Mutating a minibinder against a PilZ domain-containing protein

The target was a PilZ domain-containing protein from unclassified Xanthomonadaceae.

Target sequence: MNSEYRKAPRRRLDFRLEVIDSMTESQVGEILDISATGLKIHSNRPLGIDALFQWRFLMPDTAQPEIVECGIQVIWANPADAGHYTMGVRFIQIGQEMRERLRHWCRQIPL

Starting binder: NNEDNVEYGDFSASELAEFVRKFVERLRELIKNGLISEERIKKAAKFIRDFIKELAKKDEEEAEKILKELEEILQ

Here is the predicted structure of the unmutated complex.
Amino acid sequence: MNSEYRKAPRRRLDFRLEVIDSMTESQVGEILDISATGLKIHSNRPLGIDALFQWRFLMPDTAQPEIVECGIQVIWANPADAGHYTMGVRFIQIGQEMRERLRHWCRQIPL
Amino acid sequence: NNEDNVEYGDFSASELAEFVRKFVERLRELIKNGLISEERIKKAAKFIRDFIKELAKKDEEEAEKILKELEEILQ
């Protein structure tokens, strides 16, 4: 049985990938790392802890470029350089296929 | 096990009600101020109705109140 209860592997990005708010069409920030369960992002303002948002970003596996639409909950936010913030969010709504593609892609080069 | 399987996070009834209500209020403000397209309103409404259904499993009365509010802003 390959099902593990460990924290899902995270993969750091070394290219730019934006997260867009699907309601306002505005950029929320850039993704720092991804896992099958959530994102760490860099943004110019903190969002409220436990706030619920509908976001989207391009699937990073490049096999077939597709948009990941997801619901997220802000879990934490910390100050970063120059009045910016890093934030951790978890997926609270995401397509099963999209989650599995993220899991596979993250496993190739885990943190 | 169907074509569009979607996974949802785990929330208490009070957490879910608060999150859903805040989302609906934000949607109302965006619509009122003309800051969201009709296409995006439909997507946001579909997204939050799924969470209202999840809330109804835990607190039917609160879910009905929030759903009524949502439908009022979508008229």

Every structure and binding outcome here was predicted by computer, and none was measured in an experiment.

Design 1. The starting binder, our first baseline, received F23Q and L35F. F23, in its first helix, rested against target M23, while L35 had no steady partner. This form was predicted to grip the target about as tightly, so neither mutation was kept. Q23 hydrogen-bonded to the backbone of target L52, but neighbouring binder residues lost contacts with target F53, M23 and T24. The new bond may have offset the lost packing.

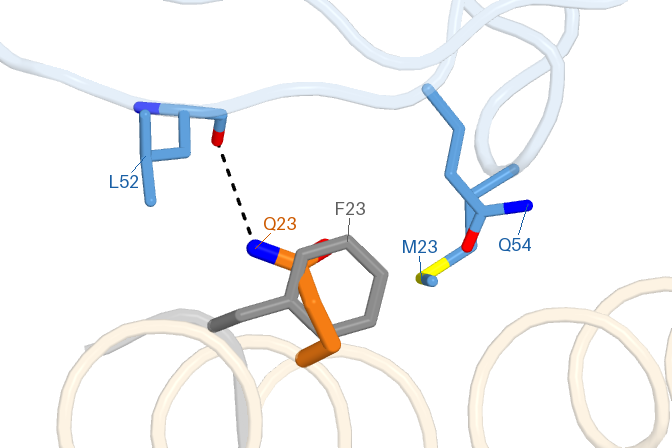
F23Q is shown near target M23, L52 and Q54, with the old side chain gray, the new one orange and target residues blue. Only one of the repeated predictions is pictured each time, with dashes for its possible hydrogen bonds; the text goes by what most predictions agree on, which may be fewer bonds.

Design 2. Next came D10S and F47Y. The backbone of D10 hydrogen-bonded to target R90, and F47, in the second helix, lay against target L52, Q54, G71 and Q93. Predicted binding trailed that of the baseline. The variant could not be placed reliably on the target. An added hydroxyl may have been awkward in the snug site around F47, though D10S could also have contributed.

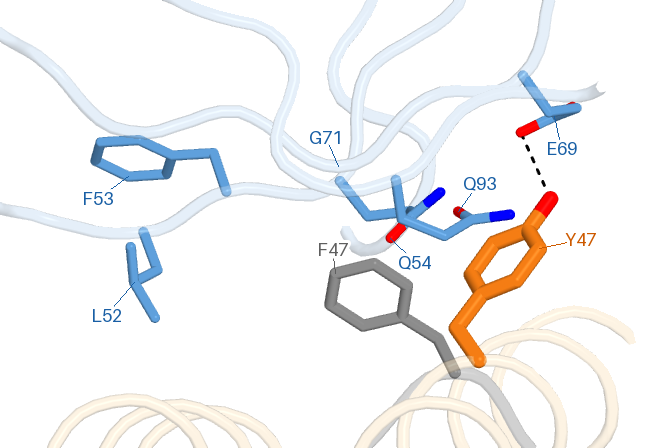
F47Y is shown among target L52, Q54, G71 and Q93.

Design 3. This design combined Y8L, F19L, L35Q and F47S. Y8 touched target Q93, F19 touched target D50 and L52, and F47 covered the patch around target Q54; L35 had no regular contact. Set against the baseline, its modelled binding was inferior. No dependable placement emerged, but replacing three aromatic rings with smaller side chains plausibly removed too much packing surface.

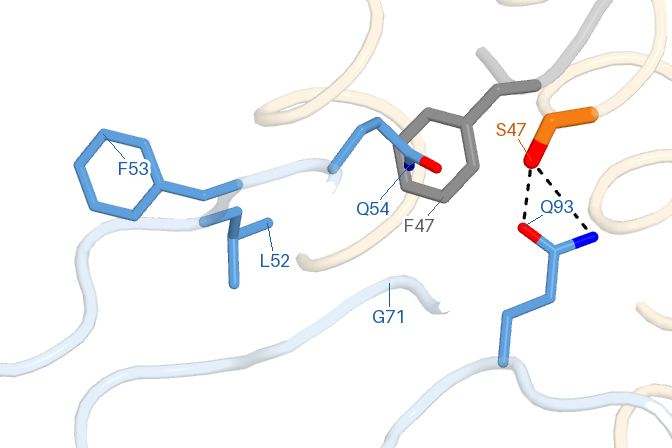
F47S is shown with target L52, Q54, G71 and Q93.

Design 4. Here the mutations were R26Y, L30V, K43L and F51E. On the target, R26 met F53, L30 met M23 and T24, K43 grazed Q54 and E69, and F51 covered I92 and Q93. Computed binding afterwards was weaker, and the binder's position was uncertain. A carboxylate beside hydrophobic target I92 was one possible cost among the four changes.

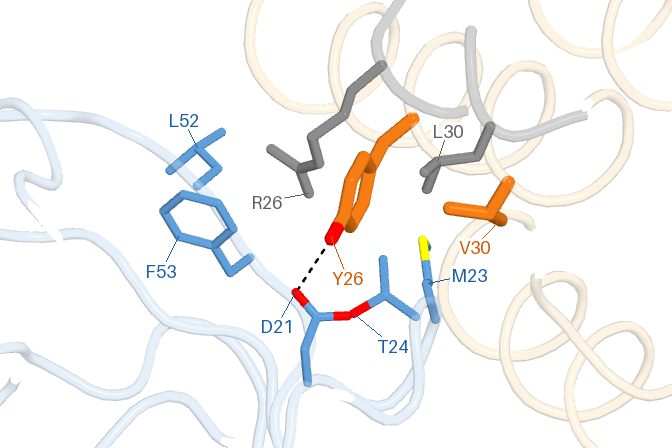
R26Y and L30V are shown near target M23, T24 and F53.

Design 5. E7I and R40E changed two charged residues. E7 formed a salt bridge with target R99 and a backbone hydrogen bond with target I94; R40 paired with target E25, close to target R56. This form was predicted to grip less tightly. Its contacts could not be read with confidence, but neither salt bridge could have survived, and E40 may have repelled target E25.

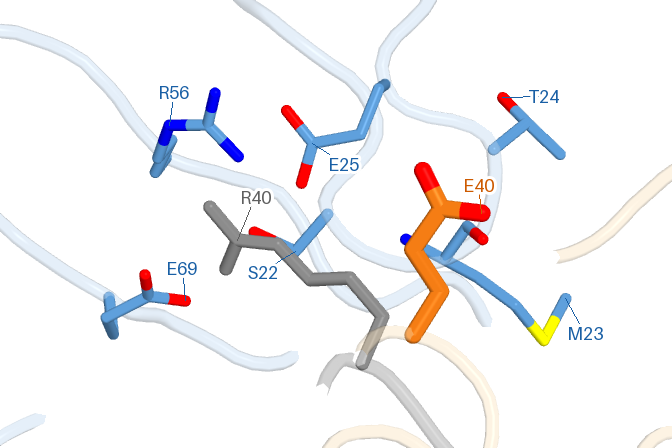
R40E is shown near target E25, R56 and E69.

Design 6. G9N, D10G, F19Y and L30I came together. The backbones of G9 and D10 bonded to target I92 and R90, while F19 leaned on target D50 and L52, and L30 on target M23 and T24. Predicted binding fell behind that of the baseline. With no trustworthy arrangement of the complex, the cause stayed open.

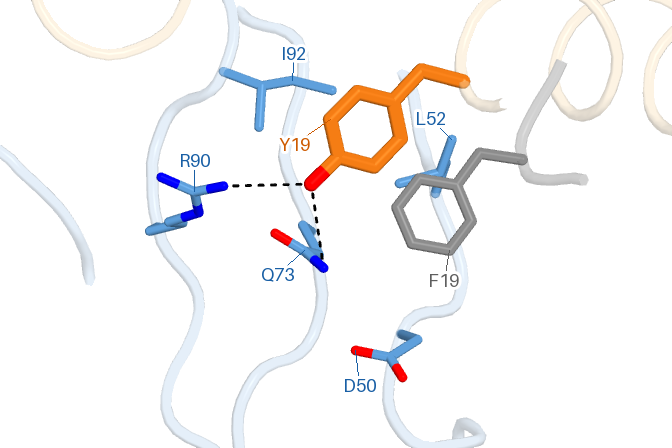
F19Y is shown beside target D50, L52 and Q73.

Design 7. The binder then received E7D, R26W, K43L and D50F. E7 engaged target I94 and R99, and R26 lay on target F53. K43 skimmed target Q54 and E69, and the binder's D50 skimmed target Q93. Compared with the baseline, its computed binding was inferior. It found no convincing position, so contacts offered no explanation, and the starting sequence remained the baseline.

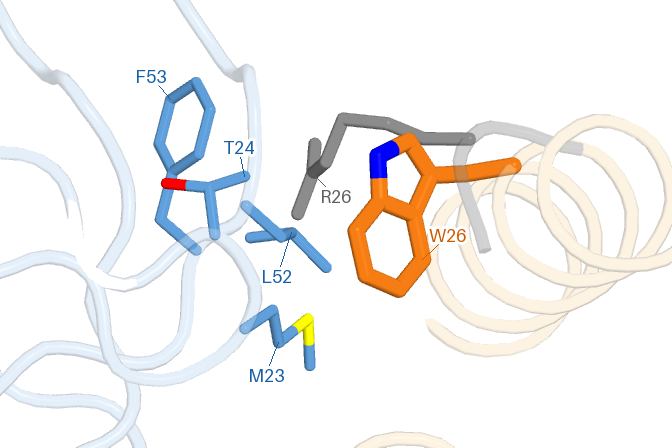
R26W is shown near target M23, L52 and F53.

Design 8. N5P and G9P put prolines into the binder's N-terminal loop, where N5 and G9 made backbone hydrogen bonds with target Q96 and I92. Predicted binding was stronger, and this became the baseline. The binder shifted: P5 had no steady partner, P9 brushed target R90, and F23 gained packing against target F53 and Q54. Proline restricts the backbone, so a stiffer loop or the reseated helix may have outweighed the lost bonds.

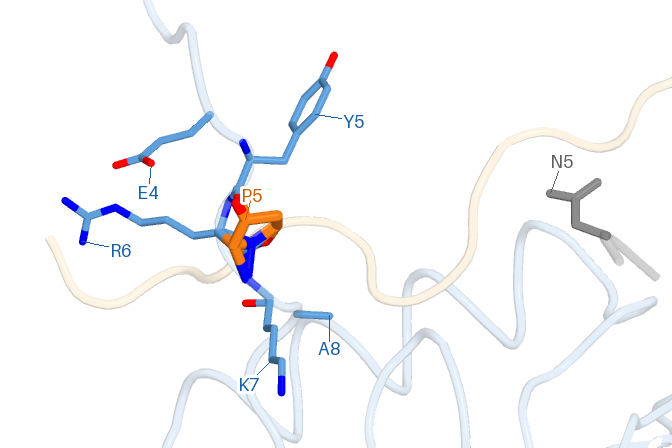
N5P is shown near target Y5, R6 and K7, with the old binder laid onto the new pose.

Design 9. On that background came P5E, Y8F, F47Y and F51M. P5 had no lasting contact, Y8 grazed target R90, F47 sat against target Q54, C70, G71 and Q93, and F51 against target I92 and Q93. This form was expected to grip less tightly. Its placement was unreliable, as in design 2, which made their shared F47Y a suspect without isolating it.

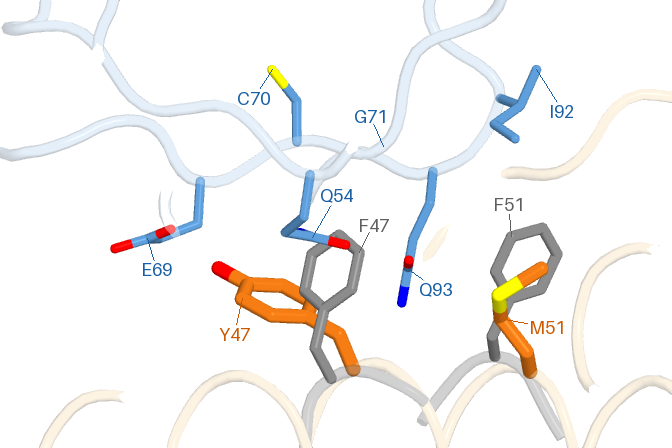
F47Y and F51M are shown with target Q54, G71, I92 and Q93.

Design 10. The next set was N2F, V6Q, E7D and K22R. In the baseline, N2 and E7 had no steady partners, V6 touched target T37, and K22 touched target L52. Predicted binding far surpassed that of the baseline, and all four were carried forward. Q6 lay against target Q93, and D7 hydrogen-bonded to target I94 and Q96 and paired with target R99. R22 added a salt bridge and a hydrogen bond to target D50, while F2 stayed free. The anchored loop and arginine's extra hydrogen-bond donors may both have helped.

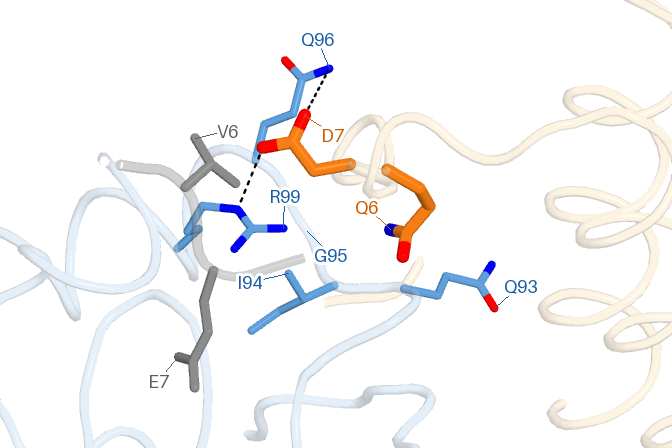
E7D and V6Q are shown near target Q93, I94, Q96 and R99, with the old binder laid onto the new pose.

Design 11. D4S, R22K, L30Q and F51S followed. On the target, D4 touched G95 and bonded to the backbone of E97, R22 held D50 and L52, L30 met M23 and T24, and F51 covered I92 and Q93. Set against the new baseline, modelled binding was far inferior. S4 let go, K22 lost target D50, Q30 lost target T24, and S51 only brushed target Q93. These losses probably added up.

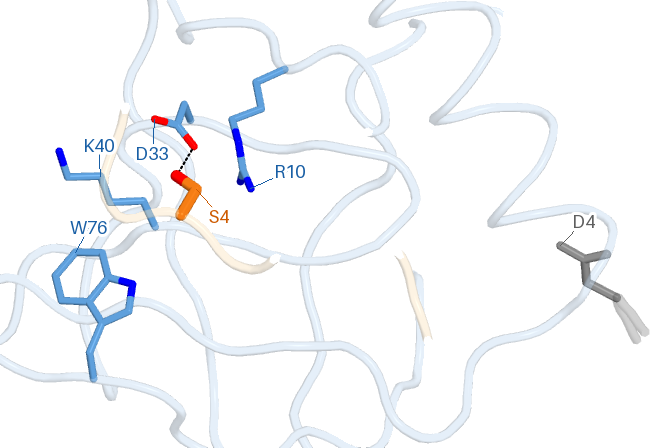
D4S is shown with target R10, D33, K40 and W76, with the old binder laid onto the new pose.

Design 12. A44Q and I48R altered the second helix, where A44 sat against target M23 and I48 lightly touched target M23 and Q54. Computed binding was much weaker. Both new side chains hydrogen-bonded to target Q54, and Q44 also to the backbone of target S22. However, the binder shifted, R22 lost its hydrogen bond to target D50, and R26 lost target D21 and F53. The longer polar side chains may have levered the first helix out of place.

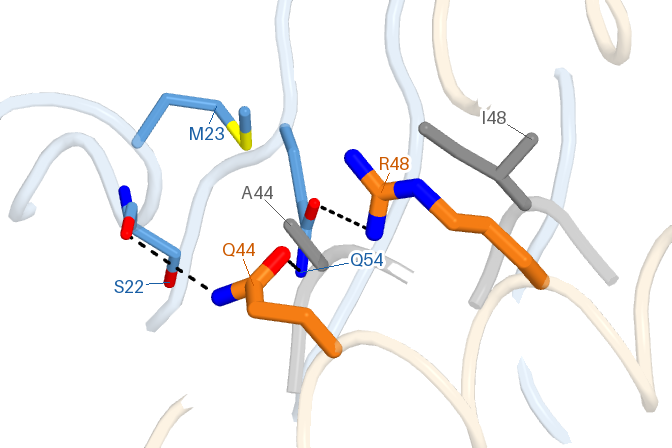
A44Q and I48R are shown beside target S22, M23 and Q54.

Design 13. This design carried D4N, D7H, L27T and F51Y. D4 and D7 held the target stretch from I94 to R99, L27 grazed target M23, and F51 covered target I92 and Q93. It was predicted to grip far less tightly. In a shifted complex, N4 had no steady contact, H7 kept the backbone bond but lacked the salt bridge, and Y51 traded target I92 for hydrogen bonds to target Q54 and Q93. Removing both carboxylates was a plausible cause.

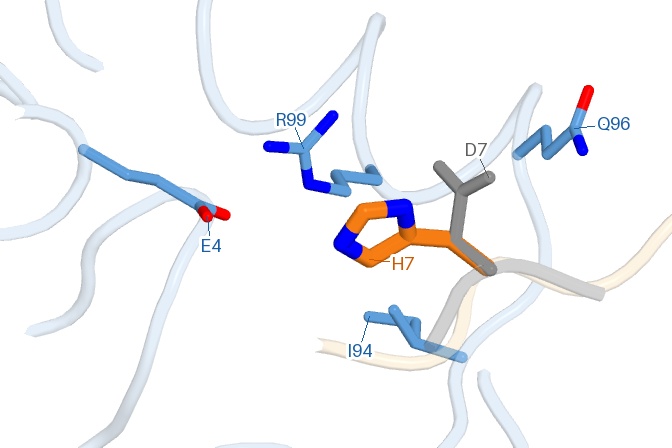
D7H is shown near target I94, Q96 and R99.

Design 14. Then came D7G, F23Y, L35Y and F47Y. On the target, D7 engaged I94, Q96 and R99, F23 covered L52 through Q54 and I92, L35 skimmed M23 and T24, and F47 met Q54, C70, G71 and Q93. Predicted binding trailed the baseline by a wide margin. G7 lost those partners, Y23 bonded to the backbone of target F53 and I72, and Y47 moved toward target E69 as the binder shifted. The new hydrogen bonds apparently did not repay the lost loop anchor and altered packing.

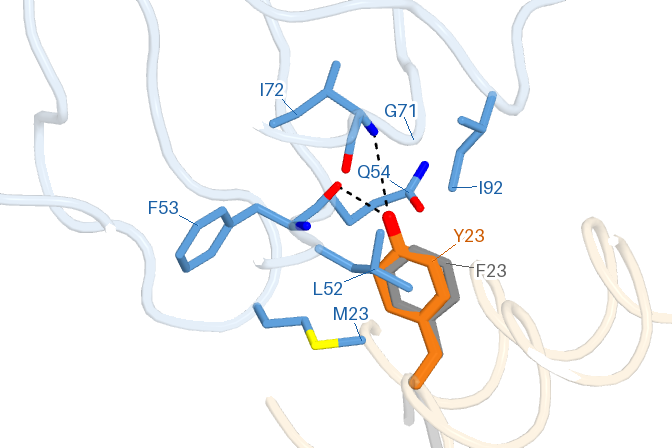
F23Y is shown among target L52, F53, Q54 and I72.

Design 15. Among N1V, F19S, S37D and R40Y, two positions had steady contacts: F19 with target L52 and I92, and R40 with target S22, E25 and E69. Against the baseline, computed binding was inferior. The binder sat differently, with S19 hydrogen-bonding to target D50 and Q73, and Y40 touching target M23. Losing the F19 ring and the salt bridge to target E69 may have unseated it.

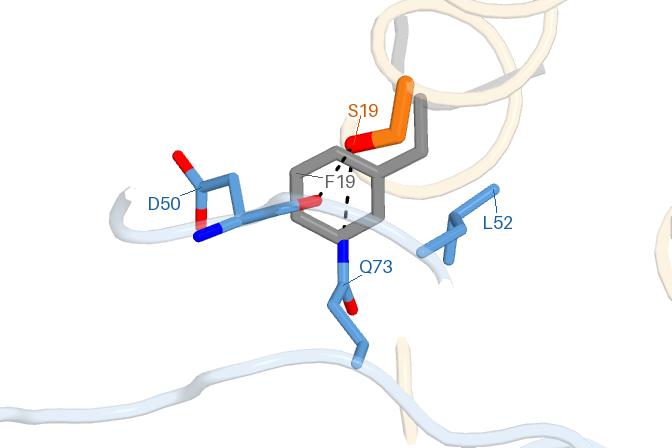
F19S is shown near target D50, L52 and Q73, with the old binder laid onto the new pose.

Design 16. D4S and Y8Q changed only the N-terminal loop. D4 contacted target G95 and E97, and Y8 both lay against and hydrogen-bonded to target Q93. Predicted binding was much weaker. The binder shifted, S4 merely grazed target R6, and Q8 found no steady partner. This suggested that the loop was a working part of the interface, though the two mutations could not be separated.

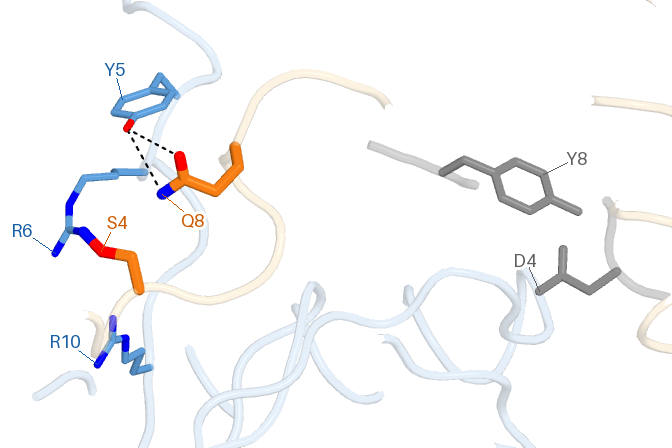
D4S and Y8Q are shown with target Y5, R6 and R10, with the old binder laid onto the new pose.

Design 17. D7E and Y8F changed the same loop, where D7 held target I94, Q96 and R99, and Y8 bonded to target Q93. This form was predicted to grip more tightly and became the baseline. E7 kept the backbone bond and salt bridge. F8 stayed against target Q93 without the hydrogen bond, and binder Q6 gained one to that residue. Glutamate's longer reach or the missing hydroxyl may have let the loop settle more comfortably.

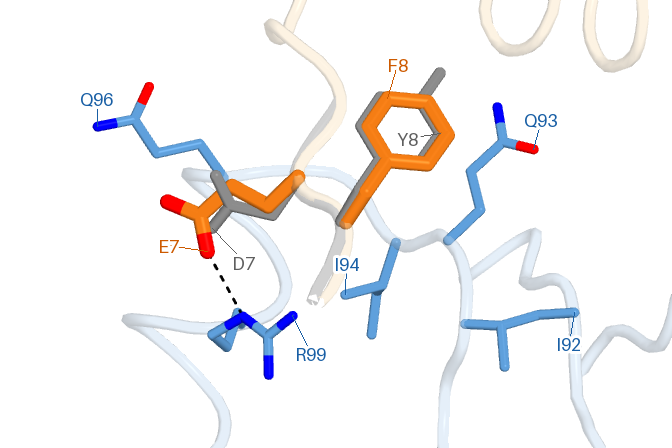
D7E and Y8F are shown beside target Q93, I94, Q96 and R99.

Design 18. Next were D50L and E61K. The binder's D50 just reached target Q93, and E61, in the third helix, had no steady contact. Modelled binding trailed that of the baseline. Neither position changed partners, but D4 lost its hold on target G95, Q96 and E97 as the binder's first two residues met target I67 and E69. That rearrangement may have mattered, although the contacts did not show how the mutations caused it.

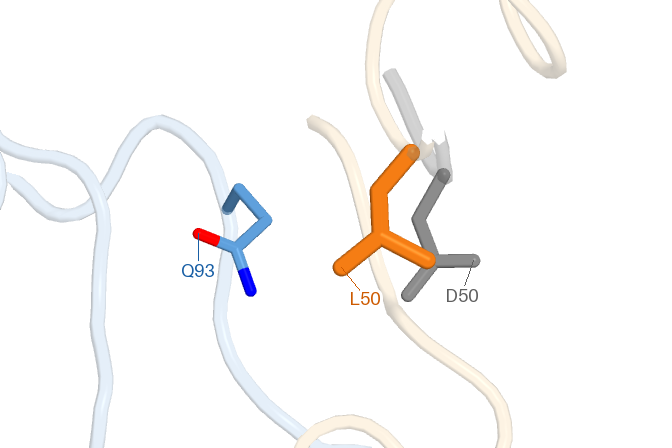
Binder mutation D50L is shown near target Q93.

Design 19. K43G and K58T replaced two lysines in the second helix. K43 grazed target E69, and K58 had no regular partner. Set against the baseline, predicted binding was far inferior. G43 brushed target Q54, and F23 and L27 gained contact with target M23, but D4 again lost target G95 through E97. Glycine may have loosened the helix carrying F47 and F51; local contacts alone did not explain the drop.

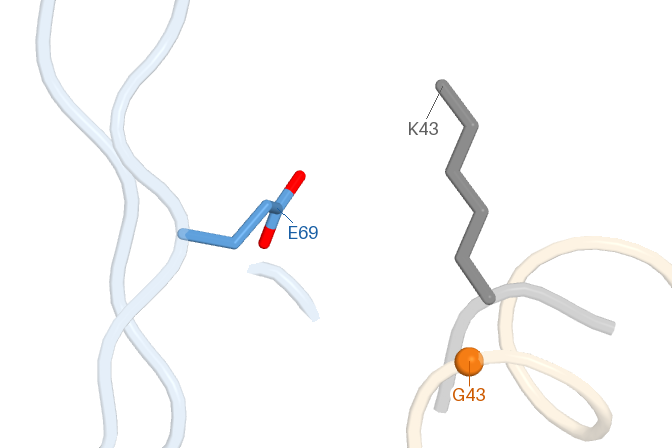
K43G is shown near target E69.

The best overall was design 17, predicted to bind far better than the start. It carried N2F, N5P, V6Q, Y8F, G9P and K22R, with position 7 back at its original glutamate.

Final binder: NFEDPQEFPDFSASELAEFVRRFVERLRELIKNGLISEERIKKAAKFIRDFIKELAKKDEEEAEKILKELEEILQ

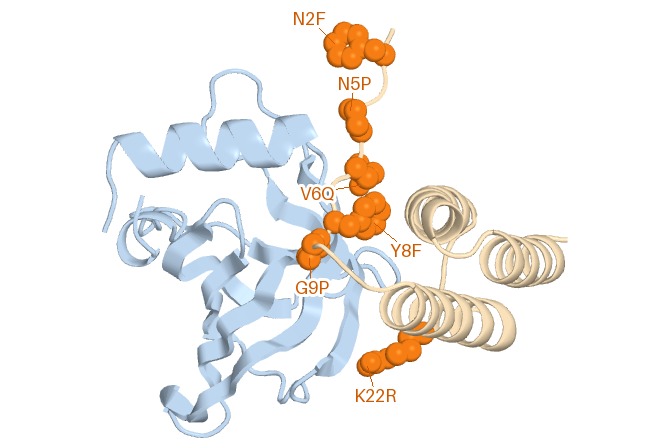
The whole final complex is shown with the target pale blue, the binder pale orange and the side chains that differ from the start as orange spheres.

So what did this target want? The predictions favored a hydrophobic centre, with binder phenylalanines at 19, 23, 47 and 51 covering the target strands around L52, Q54, G71, I92 and Q93. Beside it, binder L30, I36 and a small A44 surrounded target M23. Arginines suited the rim, with R22 at target D50, R26 at target D21, and R40 at target E25 and E69.

They also favored a proline-containing N-terminal loop running along target I92 to R99. Aspartate at 4 bonded to the backbone at the start of a target helix, an acidic side chain at 7 paired with target R99, and glutamine at 6 and an aromatic ring at 8 met target Q93.

Since mutations always came in groups, each warning was an inference. The predictions disfavored designs that removed the acids at 4 or 7, shrank or added hydroxyls to the central rings, put long polar residues at 44 and 48, or placed glycine in the second helix. Extra hydrogen bonds did not rescue designs that gave up those features.